Designing an antibody against the sporulation protein YabP

A site made mostly of beta strands poses a mixed chemical problem. Charged, polar and nonpolar groups lie close together, and a binder must cover the greasy ones while compensating the polar ones for the water they lose. The target here is sporulation protein YabP from Anoxybacter fermentans, and the binder is an antibody Fv with a heavy chain (HC) and a light chain (LC).

Target sequence: MSSFEHKGENHEFTLTNRKYLSMSGVKEVISYNEHQIHLETVQGSCLVKGNGLNIQHLNLENGKLVVEGEISTIDYNVSGGRGFINRIFK

Starting design: VH: EVQLQQSGPGLVKPSQTLSLTCAISGDSITSRNATWNWIRQSPSRGLEWLGRTSPYSSGRNDYAVSVKSRITINPDTSKNQFSLQLNSVTPEDTAVYYCARKGSIIDGRTLSKVIDVWGQGTMVTVSS VL: QAVVTQPASVSGSPGQSITISCTGTSSDVEVLEFVSWYQQHPGKAPKLIIYEVSKRPSGISYRFSGSKSGNTASLTISGLQAEDEANYYCSSYFGRISFGGGTKVTVL

Computed backbone of the complex, before any changes:
Amino acid sequence: MSSFEHKGENHEFTLTNRKYLSMSGVKEVISYNEHQIHLETVQGSCLVKGNGLNIQHLNLENGKLVVEGEISTIDYNVSGGRGFINRIFK
Amino acid sequence: EVQLQQSGPGLVKPSQTLSLTCAISGDSITSRNATWNWIRQSPSRGLEWLGRTSPYSSGRNDYAVSVKSRITINPDTSKNQFSLQLNSVTPEDTAVYYCARKGSIIDGRTLSKVIDVWGQGTMVTVSS
Amino acid sequence: QAVVTQPASVSGSPGQSITISCTGTSSDVEVLEFVSWYQQHPGKAPKLIIYEVSKRPSGISYRFSGSKSGNTASLTISGLQAEDEANYYCSSYFGRISFGGGTKVTVL
Repeated sequence: MSSFEHKGENHEFTLTNRKYLSMSGVKEVISYNEHQIHLETVQGSCLVKGNGLNIQHLNLENGKLVVEGEISTIDYNVSGGRGFINRIFK
Repeated sequence: EVQLQQSGPGLVKPSQTLSLTCAISGDSITSRNATWNWIRQSPSRGLEWLGRTSPYSSGRNDYAVSVKSRITINPDTSKNQFSLQLNSVTPEDTAVYYCARKGSIIDGRTLSKVIDVWGQGTMVTVSS
Repeated sequence: QAVVTQPASVSGSPGQSITISCTGTSSDVEVLEFVSWYQQHPGKAPKLIIYEVSKRPSGISYRFSGSKSGNTASLTISGLQAEDEANYYCSSYFGRISFGGGTKVTVL
């Protein structure tokens, strides 16, 4: 049987009161500041926009992300742009 | 290594304003990885979060519903301090008041934000 | 507004293990995903002992461990010692910060 392990294959999120975003299936945080979070997920690139965005929890081993702030946009129709090194990961 | 040092009066008369200050050492009040909180504790209510200031997030504050009409938390970036003002106090506001940092713990590929540093506490009695 | 609840007290003898529960008051299991535990001795500020359910910050004894099952998070103190006598609070960060009512641990 040809198989390989896929961790975090499901991508789901819950947005509570546009203030608390919980997300699964996150593969990487490409860039992050108070206005936007650029992610790679198992279902493609994702751009989260808002104000006062702050990562409350991130675990790339299990693909979990929690963001607090005022969230305005969750956009999957995004292309690559200029990347910024995420200082959280060195 | 991060330390929070509180100051302010411990006795306040009813209807007056409770005013406390928290000085930060070992971290910057504008750190993107922290928010700055006030929490109080009484025998009847236990630990109760009052609110926070987030100067990194353009100074957007968030307050507990129970005190929202009476509370102000002000950052002072030049002094690396933040304050609590609670107007129109009653004896029900008698408590130990703590300032606290919600900071970041990084472990491998995991980042978690949690209240990790507390001030020493200030007992405030509201007495007629 | 209390999101989590705790028993008022737990007791044990030196050397034993005790467990303190922290139960969500709603069926929303995400409430317990980021549970933290704080120890508070009389007259002192709370101290973080467990975060993210089961992780210990640097300097916290291995005798303290955390776990979660369903709608309940647990703090276990093994090898109970006199200095473990304190109040213990769980905290949830779902939305605004919420604390349990606290559990007084008595060492017999």

All structures, and all gains, losses and unchanged results, are computational estimates rather than measurements. Numbering runs sequentially along each chain, not by an antibody scheme. Binder residues carry HC or LC, and unprefixed residues belong to the target. Each round modifies the current lead, the best design so far.

Round 1. HC K113R + LC E30D makes two replacements that preserve charge. HC Lys113, in CDR-H3, hydrogen-bonds to Asn54 and lies against Gln56, pairing with its backbone, while LC Glu30 has no lasting contact. The pair is strongly disfavored by the calculation. No reliable bound arrangement emerges. Arginine's broader tip may fit poorly, but the two effects cannot be separated.

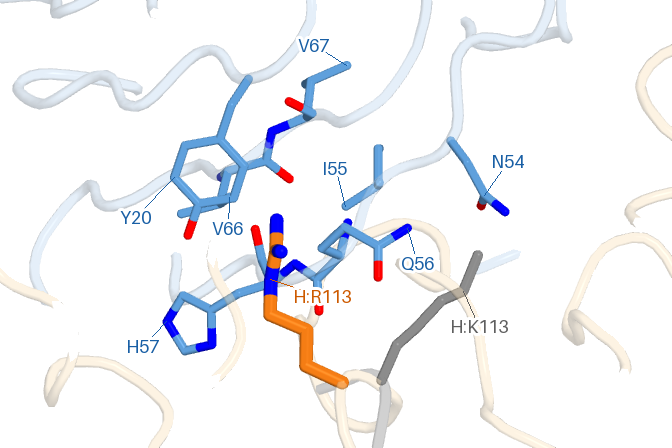
HC K113R overlaid on the earlier pose near Asn54, Ile55 and Gln56, with the old side chain gray, the new one orange and target residues blue. Dashes in these pictures mark polar contacts in a single prediction; the description keeps to bonds found in a majority of the models.

Round 2. In HC R32T + LC E33W, the outgoing arginine rests on the target's Tyr32 and bonds to its backbone, and the CDR-L1 glutamate forms a salt bridge with Lys64. This design is predicted to bind better and becomes the current lead. The binder shifts: LC Trp33 covers Ser22, Met23, Ser24 and Lys64, LC Phe34 also reaches Lys64, and HC Thr32 only brushes Asn54. A broad ring may gain more here than an exposed ion pair, although either replacement could contribute.

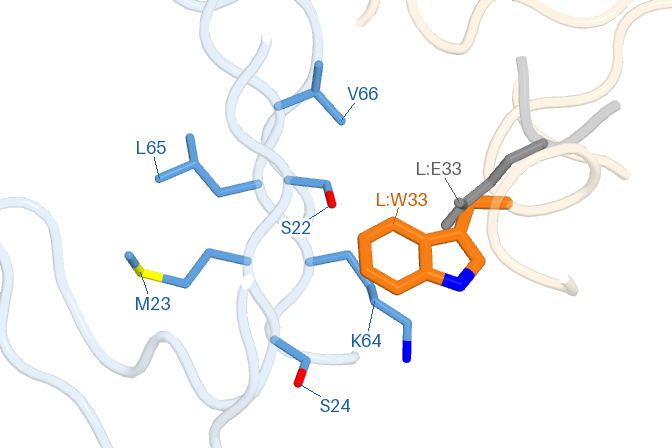
LC E33W beside Ser22, Met23, Ser24 and Lys64.

Round 3. HC S112T + LC F34A alters a CDR-H3 serine that grazes Gln56 and His57, and a CDR-L1 ring seated on His57, Lys64 and Val66. The variant is predicted to bind much worse. HC Thr112 gains a hydrogen bond to His57, but LC Ala34 makes no stable contact. Losing the ring's nonpolar cover is the likelier cause.

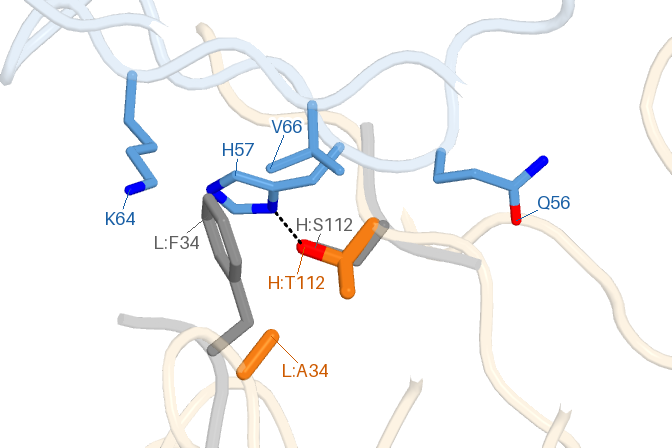
HC S112T + LC F34A with Gln56, His57, Lys64 and Val66.

Round 4. HC S112L changes only that serine at the edge of Gln56 and His57. It is heavily disfavored by the calculation, and the complex cannot be placed with confidence. Both neighboring binder residues pair with the target's backbone, which probably leaves too little room for leucine.

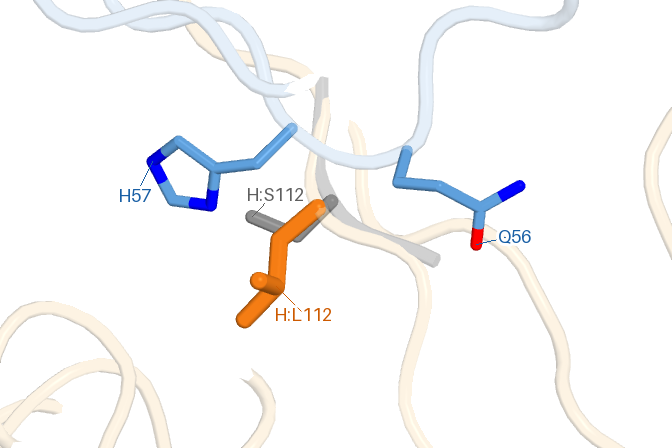
HC S112L next to Gln56 and His57.

Round 5. HC R109V replaces a CDR-H3 arginine that leans on Leu60 and shares a backbone hydrogen bond with it. Predicted binding is far worse. Valine keeps both interactions and adds Glu61, but LC Trp33 loses Met23 and LC Phe34 loses Lys64. A short, beta-branched side chain may disturb how the whole binder sits.

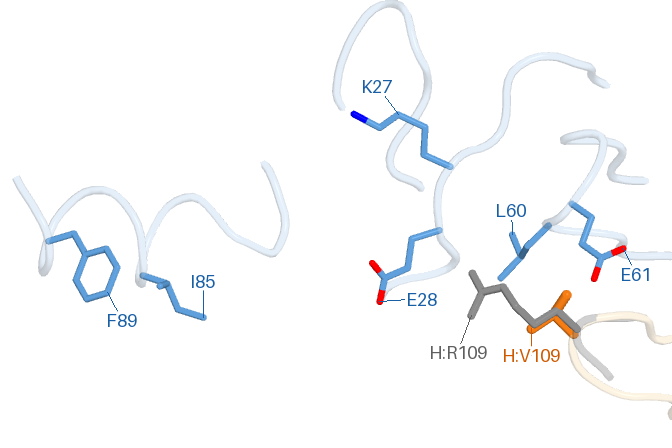
HC R109V near Leu60, Glu61 and Phe89.

Round 6. LC K55H + LC G95I changes two marginal contacts, the CDR-L2 lysine near Glu61 and the CDR-L3 glycine near Tyr20. The combination is predicted to bind worse. LC His55 has no steady partner, while LC Ile95 meets Thr16 and Tyr20 and bonds to the latter through its backbone. LC Glu30 loses a hydrogen bond to Thr14. These contacts do not reveal which replacement is costly.

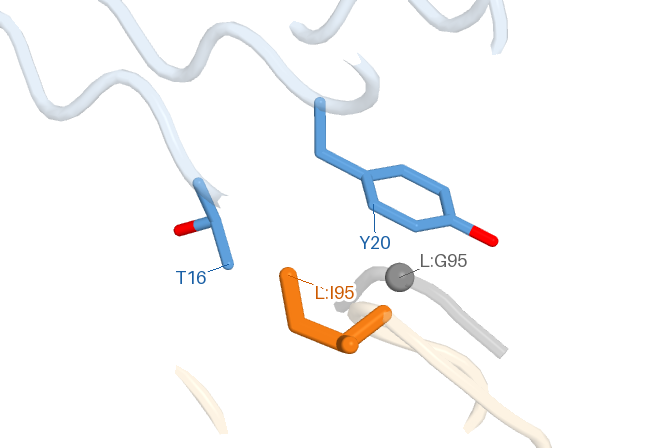
LC G95I with Thr16 and Tyr20.

Round 7. HC G108W puts tryptophan at a CDR-H3 glycine that just reaches Phe89. The calculation strongly disfavors it and finds no dependable pose. The ring may be too large, or the loop may need backbone angles that glycine adopts most easily.

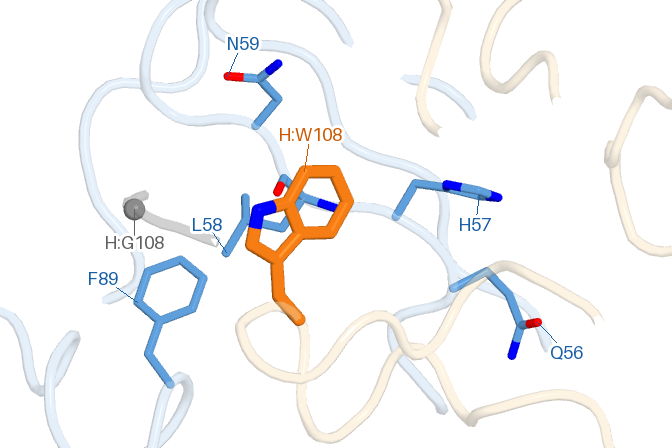
HC G108W overlaid on the earlier pose near Leu58, Asn59 and Phe89.

Round 8. HC R52K + LC E52R involves the second CDR of each chain. HC Arg52 forms a salt bridge with Glu68, close to the like-charged Lys19, and LC Glu52 skims His57 and Asn59. The result is predicted to bind worse. HC Lys52 keeps the bridge, and LC Arg52 only grazes Asn59. Lysine's different bonding geometry or the LC charge reversal could be responsible.

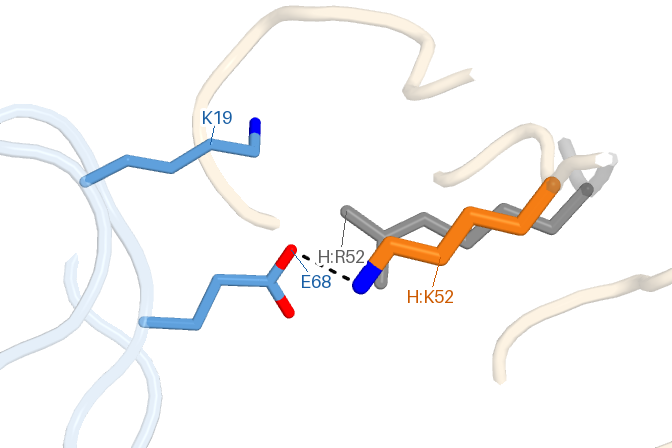
HC R52K with Lys19 and Glu68.

Round 9. HC R109I returns to the arginine lying against Leu60. It is disfavored by the calculation, though less severely than valine. Isoleucine retains the Leu60 backbone bond and packing and adds Glu61, so contacts alone do not explain the drop. Both results suggest a preference for arginine's length, flexibility or charge.

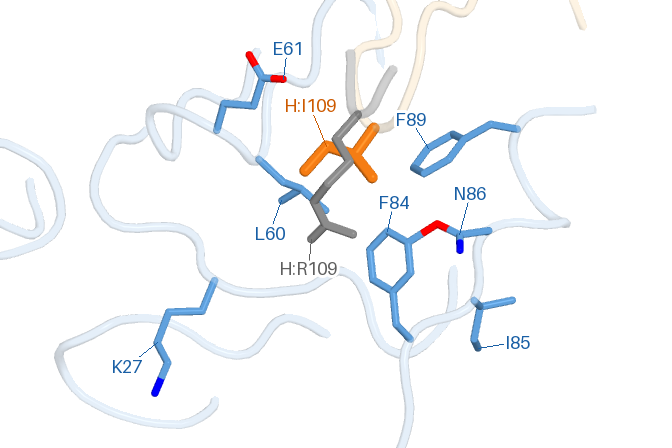
HC R109I near Leu60, Glu61 and Phe89.

Round 10. HC V114W enlarges a CDR-H3 valine in faint contact with His57. Binding is predicted to be much worse, with no well-defined complex. The valine may support the loop in a space too tight for tryptophan.

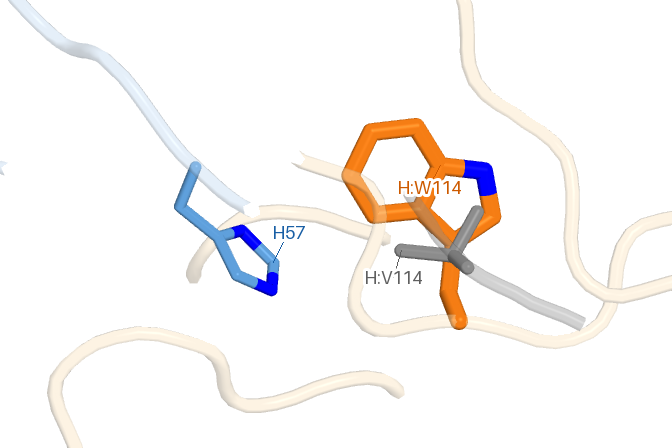
HC V114W overlaid on the earlier pose beside His57.

Round 11. HC K102N + HC I106P changes two CDR-H3 residues, a lysine hydrogen-bonded to Gln56 and an isoleucine resting on Phe89. The calculation disfavors the pair by a wide margin. Asparagine scarcely reaches Gln56, and proline makes no lasting contact. Either loss could matter, and proline may also distort the loop.

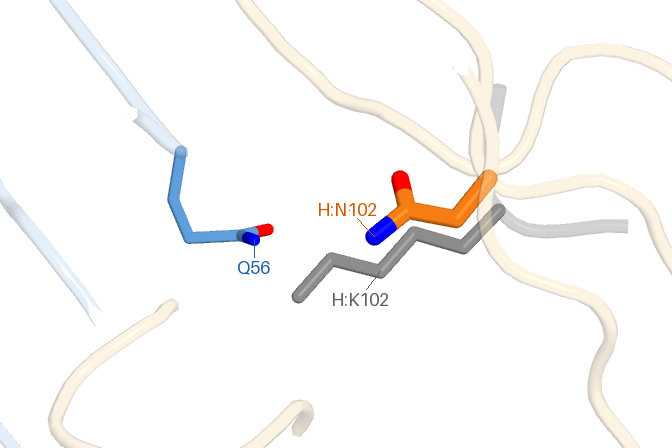
HC K102N beside Gln56.

Round 12. LC F34Q exchanges the ring on His57, Lys64 and Val66 for a polar amide. It is predicted to bind far worse. Glutamine holds none of these contacts, and LC Trp33 picks up His57 and Val66 while leaving Ser22. This single replacement supports the inference from round 3 that the patch needs a nonpolar ring.

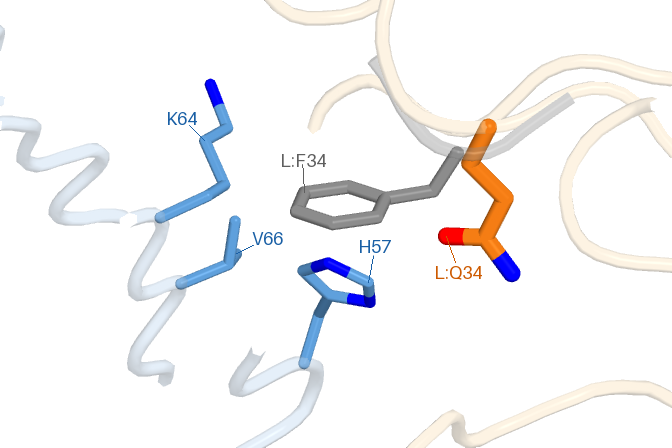
LC F34Q with His57, Lys64 and Val66.

Round 13. HC K113P + LC W33E replaces the lysine running along Asn54, Ile55 and Gln56 and the tryptophan covering Ser22 to Ser24 and Lys64. The design is strongly disfavored by the calculation and has no trustworthy pose. Proline cannot donate a backbone hydrogen bond and glutamate lacks the ring's surface, so both may contribute.

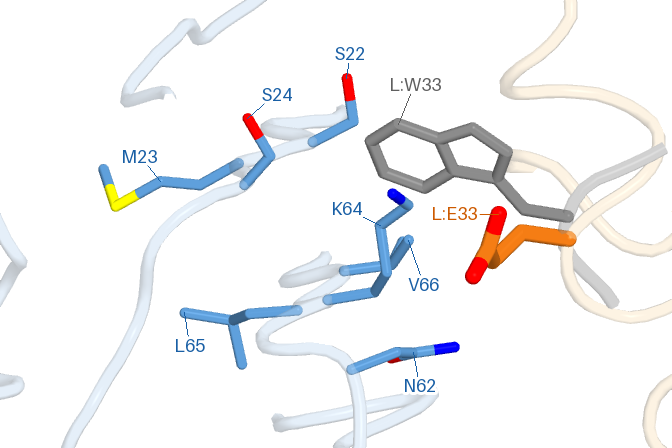
LC W33E overlaid on the earlier pose near Ser22, Met23, Ser24 and Lys64.

Round 14. HC R109G + HC K113L removes two positive charges from residues that pair with the backbones of Leu60 and Gln56, respectively. Predicted binding falls sharply, and the binder's placement is uncertain. Glycine may loosen the loop, while leucine's side chain offers no hydrogen bond to Asn54.

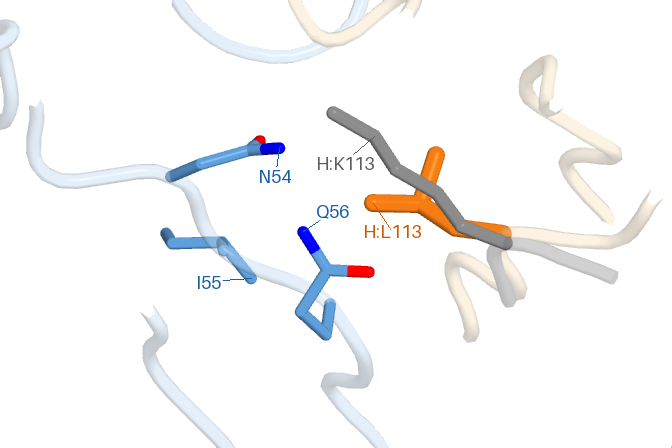
HC K113L with Asn54, Ile55 and Gln56.

Round 15. LC G95L adds a side chain to the glycine that lightly touches Tyr20. It is favored by the calculation and joins the round 2 replacements in the current lead. Leucine settles against Thr16 and Tyr20, probably burying surface that glycine leaves open. Isoleucine reaches the same residues in round 6, so that loss may reflect its different branching or the accompanying LC K55H.

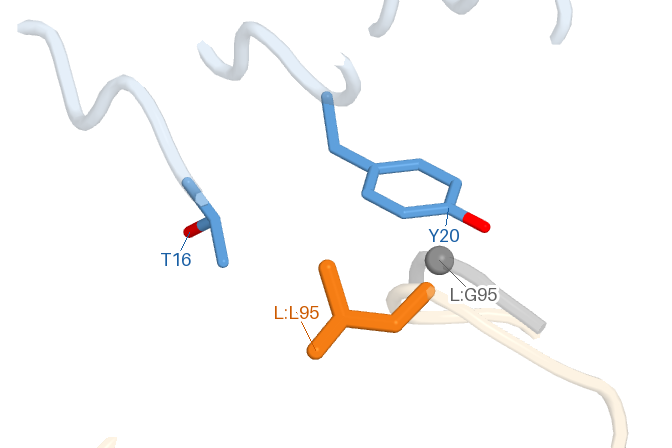
LC G95L with Thr16 and Tyr20.

Round 16. LC W33E + LC F34Y changes adjacent rings, the tryptophan now on Ser22, Met23 and Lys64 and the phenylalanine on His57, Lys64 and Val66. The variant is predicted to bind worse. Glutamate forms no stable contact, not even its original salt bridge, and tyrosine keeps His57 and Val66 but loses Lys64. Reduced coverage of this patch is a plausible cause.

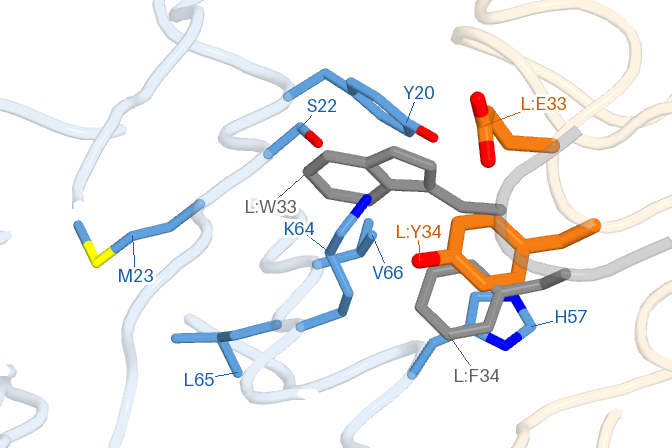
LC W33E + LC F34Y among Ser22, Met23, His57, Lys64 and Val66.

Round 17. HC R52Q + LC F34Y alters the arginine paired with Glu68 and, again, the ring on His57, Lys64 and Val66. The calculation disfavors it. Glutamine barely reaches Glu68, which now pairs with HC Lys102, and tyrosine again misses Lys64. The lost arginine bridge, the added hydroxyl or both may account for the result.

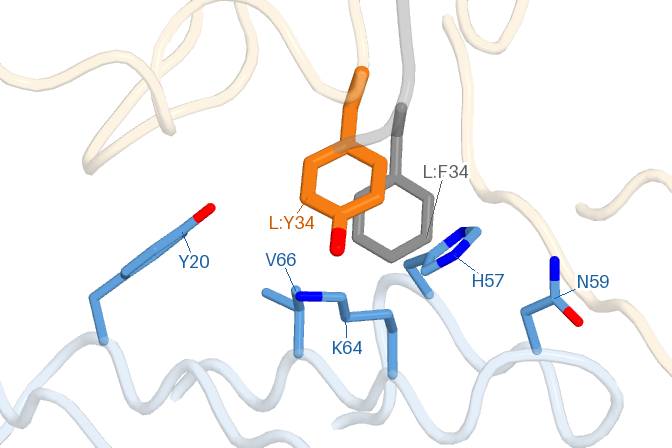
LC F34Y near His57, Lys64 and Val66.

Round 18. HC T35D + HC S112D introduces two carboxylates. The CDR-H1 threonine has no persistent contact, and the serine hydrogen-bonds to His57 in the current lead. The design is predicted to bind better and is carried forward. HC Asp112 keeps the His57 bond, HC Asp35 brushes Gln56, and LC Phe94 gains contact with Tyr20, although HC Lys113 loses its bond to the Ile55 backbone. A compact, charged acceptor may suit histidine, but neither replacement is tested alone.

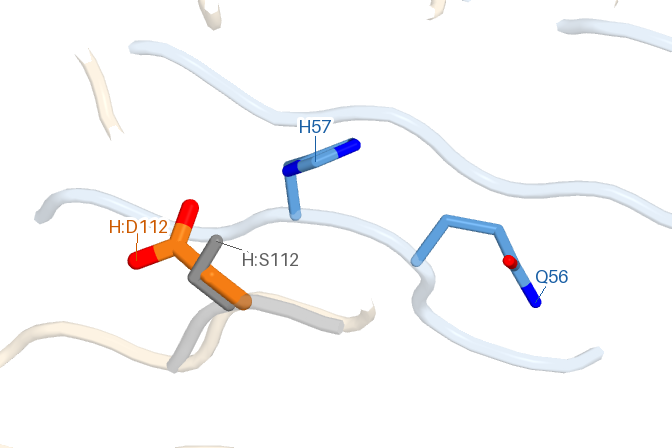
HC S112D beside Gln56 and His57.

The best design overall comes from round 18 and carries HC R32T + HC T35D + HC S112D + LC E33W + LC G95L. It is predicted to bind far better than the starting design, with a confidently modelled interface.

Final design: VH: EVQLQQSGPGLVKPSQTLSLTCAISGDSITSTNADWNWIRQSPSRGLEWLGRTSPYSSGRNDYAVSVKSRITINPDTSKNQFSLQLNSVTPEDTAVYYCARKGSIIDGRTLDKVIDVWGQGTMVTVSS VL: QAVVTQPASVSGSPGQSITISCTGTSSDVEVLWFVSWYQQHPGKAPKLIIYEVSKRPSGISYRFSGSKSGNTASLTISGLQAEDEANYYCSSYFLRISFGGGTKVTVL

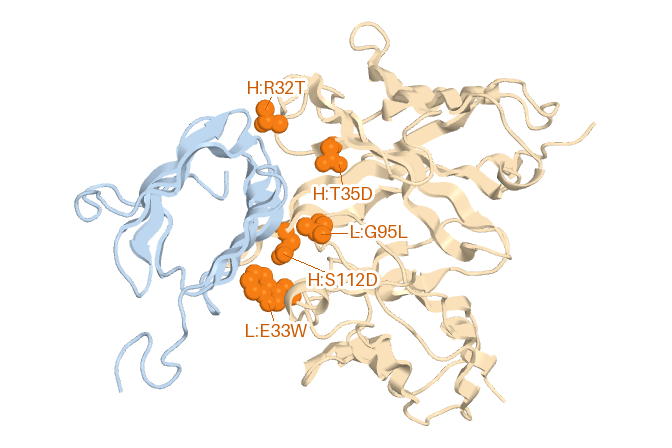
The whole final complex, with the target pale blue, the binder pale orange and side chains that differ from the start as orange spheres.

The predictions favor a binder that lays CDR-H3 along the target's backbone, with HC Arg109, HC Leu111 and HC Lys113 bonding to Leu60, Leu58 and Gln56. Long, positive side chains appear preferred at HC 109 and HC 113, though the latter is changed only in pairs. HC 112 suits a small polar partner for His57. Paired replacements also support keeping HC Lys102 on Gln56, HC Ile106 on Phe89 and HC Arg52 on Glu68.

From the LC, the predictions favor broad nonpolar cover: LC Trp33 over Ser22, Met23 and Lys64, LC Phe34 over His57, Lys64 and Val66, and LC Leu95 against Thr16 and Tyr20. They argue against removing the LC 34 ring, placing valine or isoleucine at HC 109, or adding bulky hydrophobic groups at HC 108, HC 112 or HC 114, where light contact with the target need not mean spare room.